Redesigning a nanobody against the copper chaperone CopZ

The target is the copper chaperone CopZ from Verrucomicrobiaceae, possibly a single domain of it: MRSLLSFFLLLSALEAAEPVTRTFYVSGMECGSCVYMVQQSITETKGVTDVNVAQILDSYANVTFDPAVVTEQQIAQAVREAYPLHGTPYLATLKLSVTDYSKNEAKVESLFAEWKKCLKLEVVDRASGSLVVHFLPIELDKKKPSPQGWSVAQWMQAAQKHGLKFKLEQEG

The binder starts as this nanobody, numbered sequentially rather than by an antibody scheme: QLQLVESGGGLVQAGGSMRLSCAASGSITGRAMGWHRQAPGKQRELVAAIYGGESFIDDSVKGRFTISRDNTKNTVYLQMNSLKVEDTAVYYCARFPPRHRGGTYWGQGTQVTVSS

Computed backbone of the complex, before any changes:
């Protein structure tokens, strides 16, 4: 039996939410057809309603989705699963900044460490609190639905509980 | 099962032109299609791809090669102009899946040999 409490809390929060648009920074898109492979894989993910990909300086995808249906982890997995035309997989990240990160470093690291099987956190600049979330592959079991993994909704709840202010980077 | 059959390859003098065709046994409408090539001792490399109204041409052949499709004939073409000896390879037509867990359909390949 999957954790009903965890799923219940996520479903309750996601059922109240409007569709969101999230910027995923995507590596490995070396050609225009790579863009279409990534876009197609994301578009086929249940809960996604729009995908806009840009290949300028920092390649990214703006993905609009229903957070009650799909998580950021699952979207990053769809990026990883896109057909790799040049043999190297595509990898998605989220970028965020945490206000007063130097004062809250241990707390932030502790909160993300709870998710170490799903993601790795990179600290880009401690002074500005610039962080990158690197998604790890989701383990697939043919007998079970894909795991939800980490989500911004789970981070928002943790950040609110601990009085942390943060901002996701967005493009366009 | 979808089959892809390439034709149009052969021997051509450097500076010449050649048109490859890829006939599919089923519909290619709405699918990403492409051409790869493999020179002796080299890995297979993407040459060109086409999806919807957009095409991509690898930098090594940009300005010389053009990809097109005729969905009513279930056929993809590769027009190769200003051919160079380094373009010598087996050229493979492909239909790509949207995800890497899906199978790519490959043709048998057609040899293109460019002589100096």
């Amino acid at each position: 039996m999957r954790s009903l409490l965890s799923f219940f809390l996520l479903l309750s929060a996601l059922e109240a939410a409007e569709p969101v648009t999230r910027t995923f920074y995507v590596s490995g898109m070396e050609c225009g057809s790579c863009v279409y492979m990534v876009q197609q894989s994301i578009t086929e993910t249940k809960g996604v309603t729009d995908v806009n990909v840009a290949q300028i300086l920092d390649s990214y995808a703006n993905v609009t989705f229903d957070p009650a249906v799909v998580t950021e982890q699952q979207i990053a997995q769809a990026v990883r699963e896109a057909y790799p035309l040049h043999g190297t997989p595509y990898l998605a990240t989220l970028k965020l900044s945490v206000t007063d990160y130097s004062k809250n470093e241990a707390k932030v690291e502790s909160l993300f460490a709870e998710w170490k099987k799903c993601l790795k956190l990179e600290v880009v600049d401690r002074a500005s609190g610039s962080l990158v979330v690197h998604f790890l592959p989701i383990e697939l079991d043919k007998k079970k639905p894909s795991p939800q993994g980490w989500s911004v909704a789970q981070w928002m709840q943790a950040a609110q509980k601990h009085g942390l202010k943060f901002k996701l980077e967005q493009e366009g | 099962q979808l089959q892809l059959v390439e034709s149009g390859g052969g021997l051509v003098q450097a500076g010449g032109s050649m048109r490859l065709s890829c006939a599919a046994s089923g519909s290619i409408t709405g699918r990403a299609m492409g051409w790869h090539r493999q020179a002796p001792g080299k890995q297979r490399e993407l040459v060109a791809a086409i999806y919807g109204g957009e095409s991509f041409i690898d930098d090594s052949v940009k300005g010389r090669f053009t990809i097109s499709r005729d969905n009513t004939k279930n056929t993809v073409y590769l027009q190769m102009n200003s051919l160079k000896v380094e373009d010598t390879a087996v050229y493979y037509c492909a239909r790509f899946p949207p995800r890497h867990r899906g199978g790519t359909y490959w043709g048998q390949g057609t040899q293109v040999t460019v002589s100096s």

All structures and outcomes here are a model's predictions, plausible but untested by experiment.

What happens when the binder takes phenylalanine in place of Ala32 in CDR1, with glycine in place of Pro97 and aspartate in place of Gly102 in CDR3? The variant is more likely to bind, by the model, and becomes the working design. The starting nanobody cannot be placed reliably on CopZ, whereas now Phe32 rests against the target's Met37 and Gln40, plausibly covering a surface that alanine is too small to reach. Gly97 only grazes the target's Tyr83, and Asp102 sits near the target's Glu44, a potentially repulsive pairing. The gain belongs to the three replacements together.

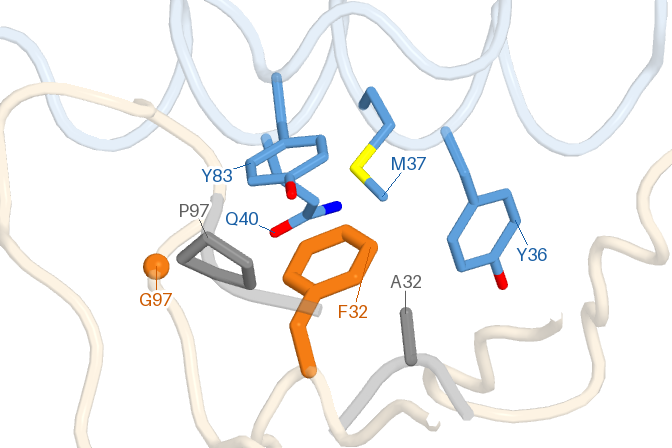
Phenylalanine in place of Ala32 and glycine in place of Pro97, with old side chains gray, new ones orange, and the target's Tyr36, Met37, Gln40 and Tyr83 blue. Dashes in these pictures mark polar contacts in a single prediction; the text follows the consensus of the predictions, so the two can differ.

How does the binder fare with tyrosine in place of Arg31 in CDR1, leucine in place of Phe56 in CDR2 and valine in place of Pro98 in CDR3? It comes out ahead in the prediction, and all three are kept. Position 31 has no lasting contact either way, while position 56 moves from the target's Leu85 and His86 to its Ser33. Val98, like the proline, lies against the target's Gln40, Ser41 and Glu44 and shares a backbone hydrogen bond with its Tyr83.

Elsewhere, the binder's Glu54 and Ser55 lose contacts, but its Phe96, His100 and Thr104 gain them with the target's Leu85, Arg80 and Tyr83, respectively. Removing the proline may let CDR3 settle more closely, though no variant isolates this.

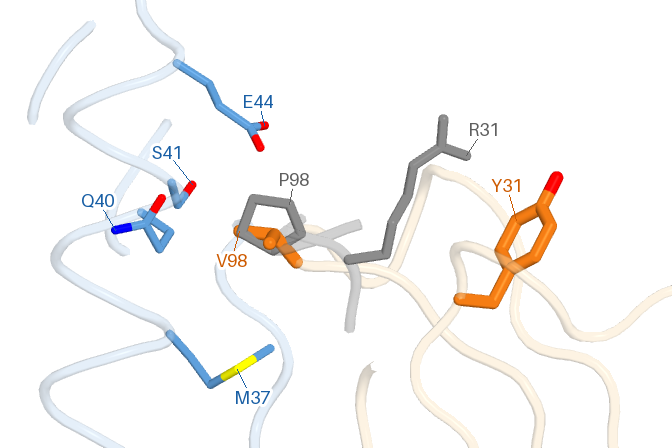
Valine in place of Pro98 and tyrosine in place of Arg31, with the target's Met37, Gln40, Ser41 and Glu44.

What follows from phenylalanine in place of Leu56 and serine in place of Asp58 in CDR2, plus lysine in place of Arg99 in CDR3? The prediction is about level, so the working design stands. Phe56 returns to the target's Leu85 and His86, and Ser58 gives up a faint contact with that histidine. Arg99 hydrogen-bonds to the target's Ser41 and Thr45 and leans on its Glu81. Lysine keeps a bond to Ser41 and forms a salt bridge with Glu81, suggesting that another long, positive side chain can serve here.

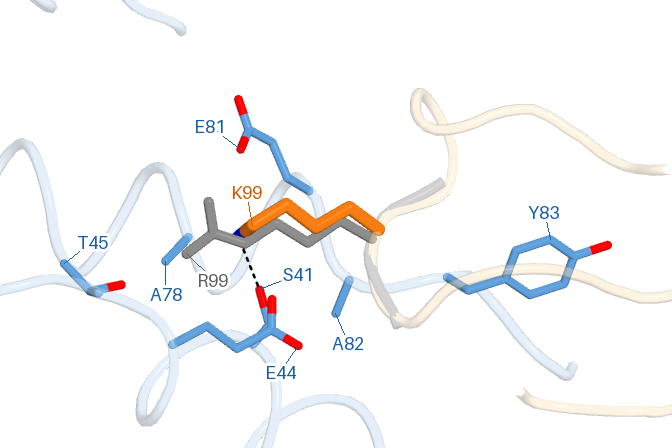
Lysine in place of Arg99, among target residues including Ser41, Thr45 and Glu81.

What about asparagine in place of Val98, methionine in place of His100 and tyrosine in place of Arg101, all in CDR3? By the model, this variant is less likely to bind, and it is dropped. Asn98 gains a hydrogen bond to the target's Glu44 but leaves its Ser41. Met100 loses histidine's hydrogen bond to the target's Arg80 backbone and its contact with Tyr83, and neutral Tyr101 cannot keep the salt bridge to the target's Glu81. The binder's Phe96 also slips off the target's Leu85. Together these losses seem to outweigh the new bond.

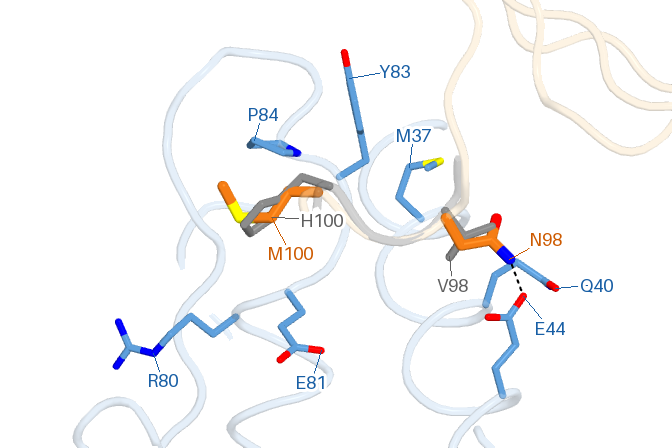
Asparagine in place of Val98 and methionine in place of His100, with target residues including Glu44, Arg80, Glu81 and Tyr83.

What does leucine in place of Phe96 in CDR3 do on its own? It puts the variant far behind in the prediction, so phenylalanine stays. The ring contacts the target's Met37, Tyr83 and Leu85, and with leucine the model finds no dependable arrangement of the complex. Since leucine is also hydrophobic, this patch probably needs the size or flat face of an aromatic ring.

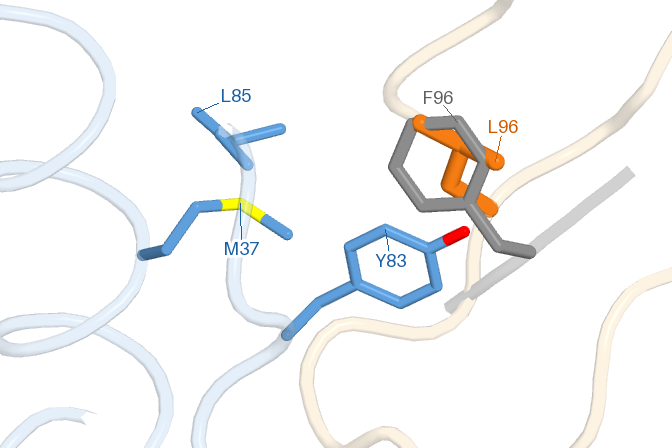
Leucine in place of Phe96, with the target's Met37, Tyr83 and Leu85.

And valine in place of Phe96, together with lysine in place of Arg101? The model makes this pair far less likely to bind, and neither is kept. The binder has no settled position on the target. Lysine preserves the charge that pairs with the target's Glu81, while valine is smaller even than leucine, so the missing ring is the likelier cause.

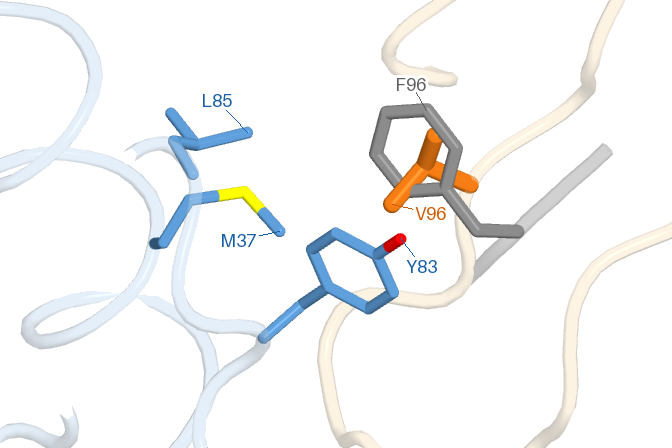
Valine in place of Phe96, with the target's Met37, Tyr83 and Leu85.

What comes of threonine in place of Glu54 in CDR2 and proline in place of Arg101 in CDR3? The variant comes out far ahead in the prediction and becomes the working design. Glu54 has no stable contact, whereas Thr54 lies against the target's Tyr36. Pro101 still touches the target's Glu81 but gives up the salt bridge and a contact with its Leu140, so that bridge appears dispensable. Compact threonine may suit the tyrosine ring, and proline may stiffen the loop in a useful shape, but their shares cannot be separated.

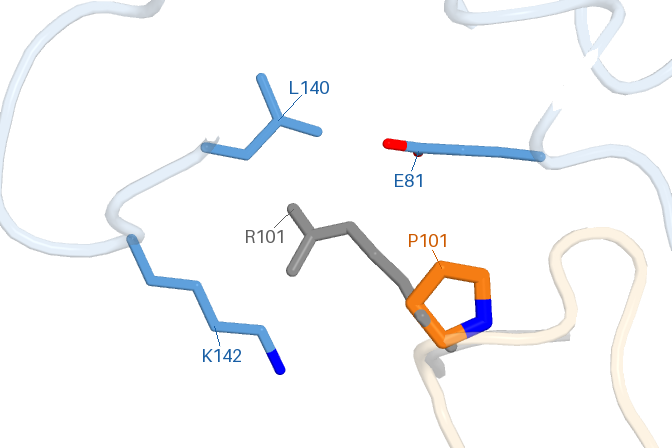
Proline in place of Arg101, with the target's Glu81, Leu140 and Lys142.

How does tyrosine in place of Arg99 compare? It leaves the binder far less likely to bind, by the model, and is set aside. In the working design, Arg99 hydrogen-bonds to the target's Ser41 and Thr45, touches its Ala78 and forms a salt bridge with its Glu81. With tyrosine, no reliable complex emerges. A rigid, neutral ring presumably cannot replace arginine's flexible reach and positive charge in this polar site.

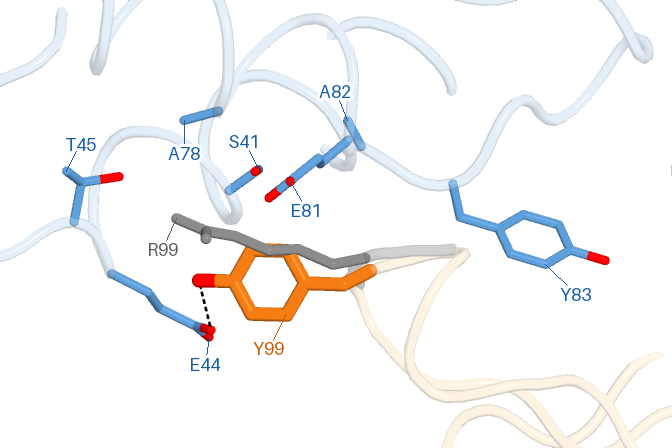
Tyrosine in place of Arg99, with target residues including Ser41, Thr45, Ala78 and Glu81.

What if CDR3 takes lysine in place of Val98, asparagine in place of Arg99 and leucine in place of His100? In the prediction it falls far behind, leaving the working design unchanged. The original trio spans the target's Gln40, Ser41, Glu44 and Thr45 as well as its Arg80, Glu81, Tyr83 and Pro84. The variant cannot be docked with any certainty. Losing arginine may be enough to explain this, although the other replacements could contribute.

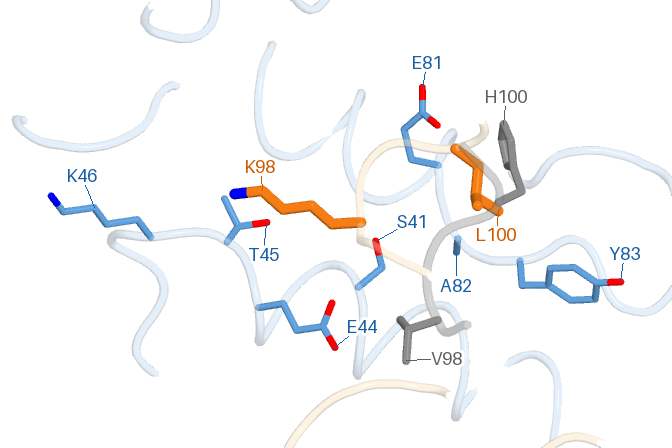
Leucine in place of His100 and lysine in place of Val98, with target residues including Ser41, Glu44, Glu81 and Tyr83.

Where do asparagine in place of Arg99, isoleucine in place of His100 and tyrosine in place of Pro101 leave the binder? It comes out far behind in the prediction, and none is carried forward. Asn99 touches the target's Glu81 without arginine's salt bridge or hydrogen bonds. Ile100 keeps the backbone bond to Glu81 but loses the target's Arg80, Tyr83 and Pro84, and the binder's framework Leu46 loses its backbone bond to the target's Leu85. Tyr101 adds contacts with the target's Leu140 and Lys142, apparently too little to compensate.

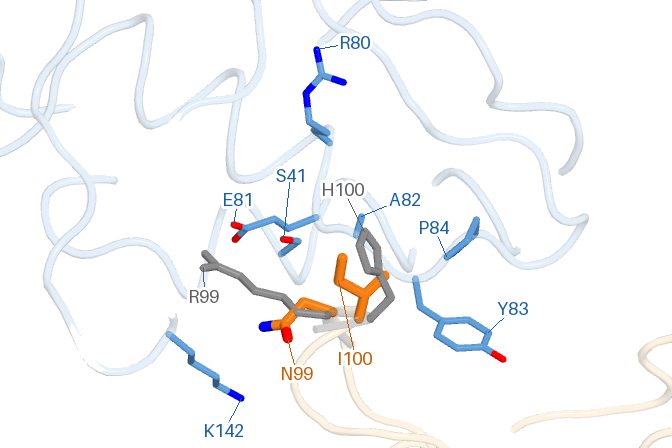
Asparagine in place of Arg99 and isoleucine in place of His100, with target residues including Ser41, Arg80, Glu81 and Tyr83.

What is the effect of a swap, with histidine in place of Arg99 and arginine in place of His100? The result is far less likely to bind, by the model, and is discarded. His99 hydrogen-bonds to the target's Ser41 and Glu44 but loses its Thr45 and Glu81. Arg100 keeps histidine's contacts except the bond to the target's Arg80, and the binder's Val98 parts from Glu44. The loop's composition is unchanged, so the exact placement of the charge seems to matter.

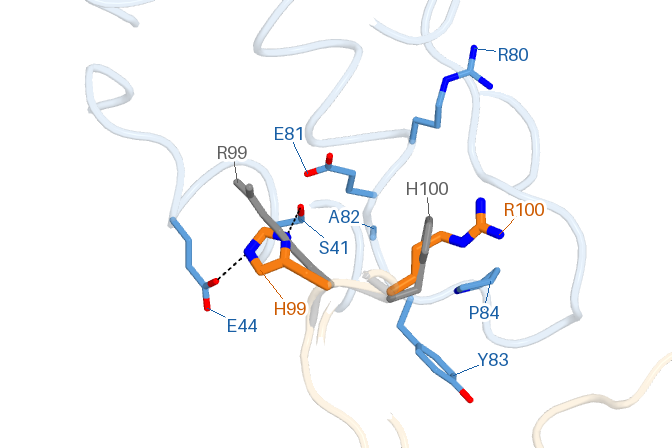
Histidine in place of Arg99 and arginine in place of His100, with target residues including Ser41, Glu44, Arg80 and Glu81.

What does lysine in place of Tyr51 in CDR2 bring? The variant comes out ahead in the prediction, and Lys51 joins the working design. Tyrosine makes no persistent contact and lysine merely brushes the target's Tyr36, so the contacts do not explain the gain.

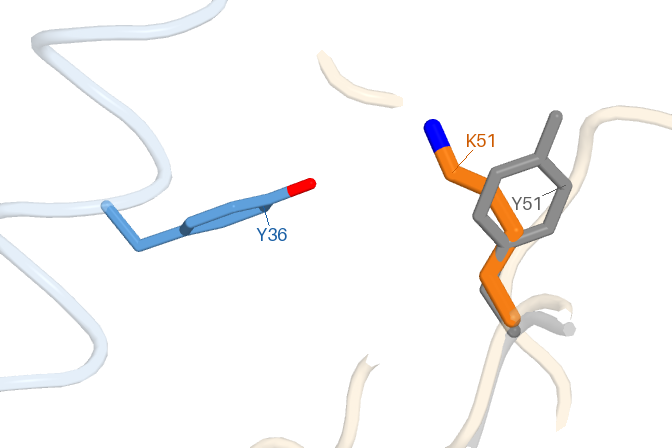
Lysine in place of Tyr51, with the target's Tyr36.

How about isoleucine in place of Ser55 in CDR2, with glutamate in place of Asp102 and aspartate in place of Gly103 in CDR3? By the model, the variant is about as likely to bind, and it is not adopted. None of the old residues holds the target steadily, nor does Ile55. Glu102 now skims the target's Lys142, and Asp103 forms a salt bridge with it. The binder's Arg99 and Pro101 gain some packing, but Arg99 loses its hydrogen bonds to the target's Thr45 and Ser41 backbone, along with its packing against Glu81. Gains and losses may simply cancel.

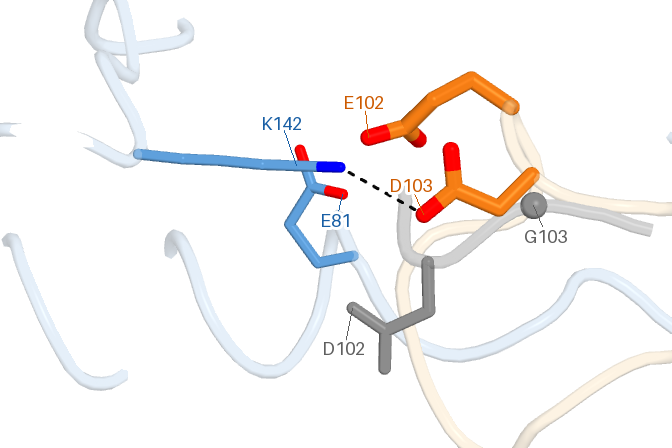
Aspartate in place of Gly103 and glutamate in place of Asp102, with the target's Glu81 and Lys142.

What results from methionine in place of Leu56 and leucine in place of Arg99? The pair lands far behind in the prediction, and both are left out. Leu56 in the working design nestles against the target's Ser33, Tyr36 and Leu85, but the variant yields no trustworthy structure for comparison. Leucine at 99 offers neither charge nor side-chain hydrogen bonds, making it the likelier cause, though methionine is not tested alone.

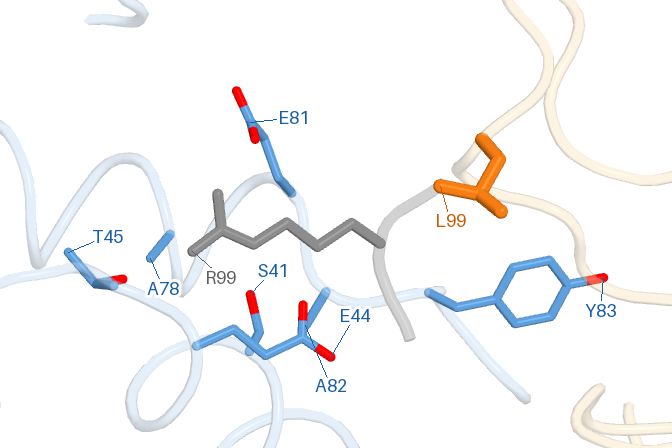
Leucine in place of Arg99, laid onto the earlier design's pose, with target residues including Ser41, Thr45 and Glu81.

What happens with methionine in place of Lys51? The prediction hardly moves, and lysine stays. Both side chains only brush the target's Tyr36, which suggests that lysine's advantage over tyrosine does not depend on charge. A flexible chain may just fit better here than a ring.

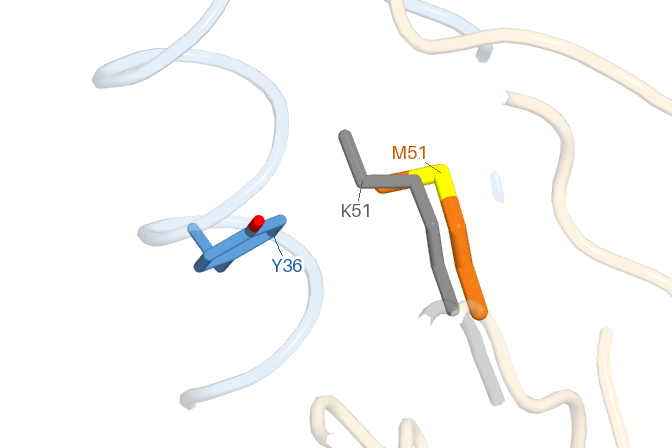
Methionine in place of Lys51, with the target's Tyr36.

The best design overall carries Tyr31, Phe32, Lys51, Thr54, Leu56, Gly97, Val98, Pro101 and Asp102. By the model, it is far more likely to bind than the start, and its interface is predicted with confidence. Its sequence is: QLQLVESGGGLVQAGGSMRLSCAASGSITGYFMGWHRQAPGKQRELVAAIKGGTSLIDDSVKGRFTISRDNTKNTVYLQMNSLKVEDTAVYYCARFGVRHPDGTYWGQGTQVTVSS

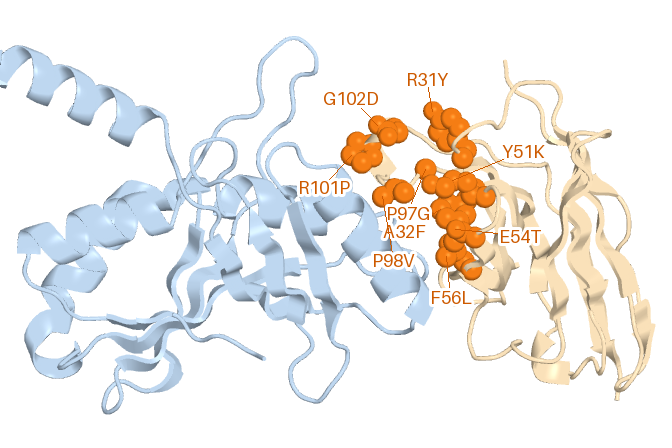
The whole final complex, with the target pale blue, the binder pale orange and the side chains that differ from the start as orange spheres.

Against this target, the predictions favor a binder anchored by CDR3. Position 96 calls for an aromatic ring against the target's Met37, Tyr83 and Leu85, and position 99 for a long, positive side chain reaching its Ser41 and Glu81, either arginine or perhaps lysine. Val98 and His100 add packing and backbone bonds to the target's Tyr83 and Glu81, and proline suits position 101, though these are only tested in combination.

Around that core, the favored design covers the target's Ser33, Tyr36 and Met37 with Phe32, Thr54 and Leu56, and has a flexible side chain at 51. Its framework residues His36, Gln43, Glu45 and Leu46, helped by Asp58 and Thr104, hold the target's loop from Tyr83 to Gly87. The predictions argue against smaller aliphatic residues at 96, against short, aromatic or hydrophobic residues at 99, and against combinations that give up His100.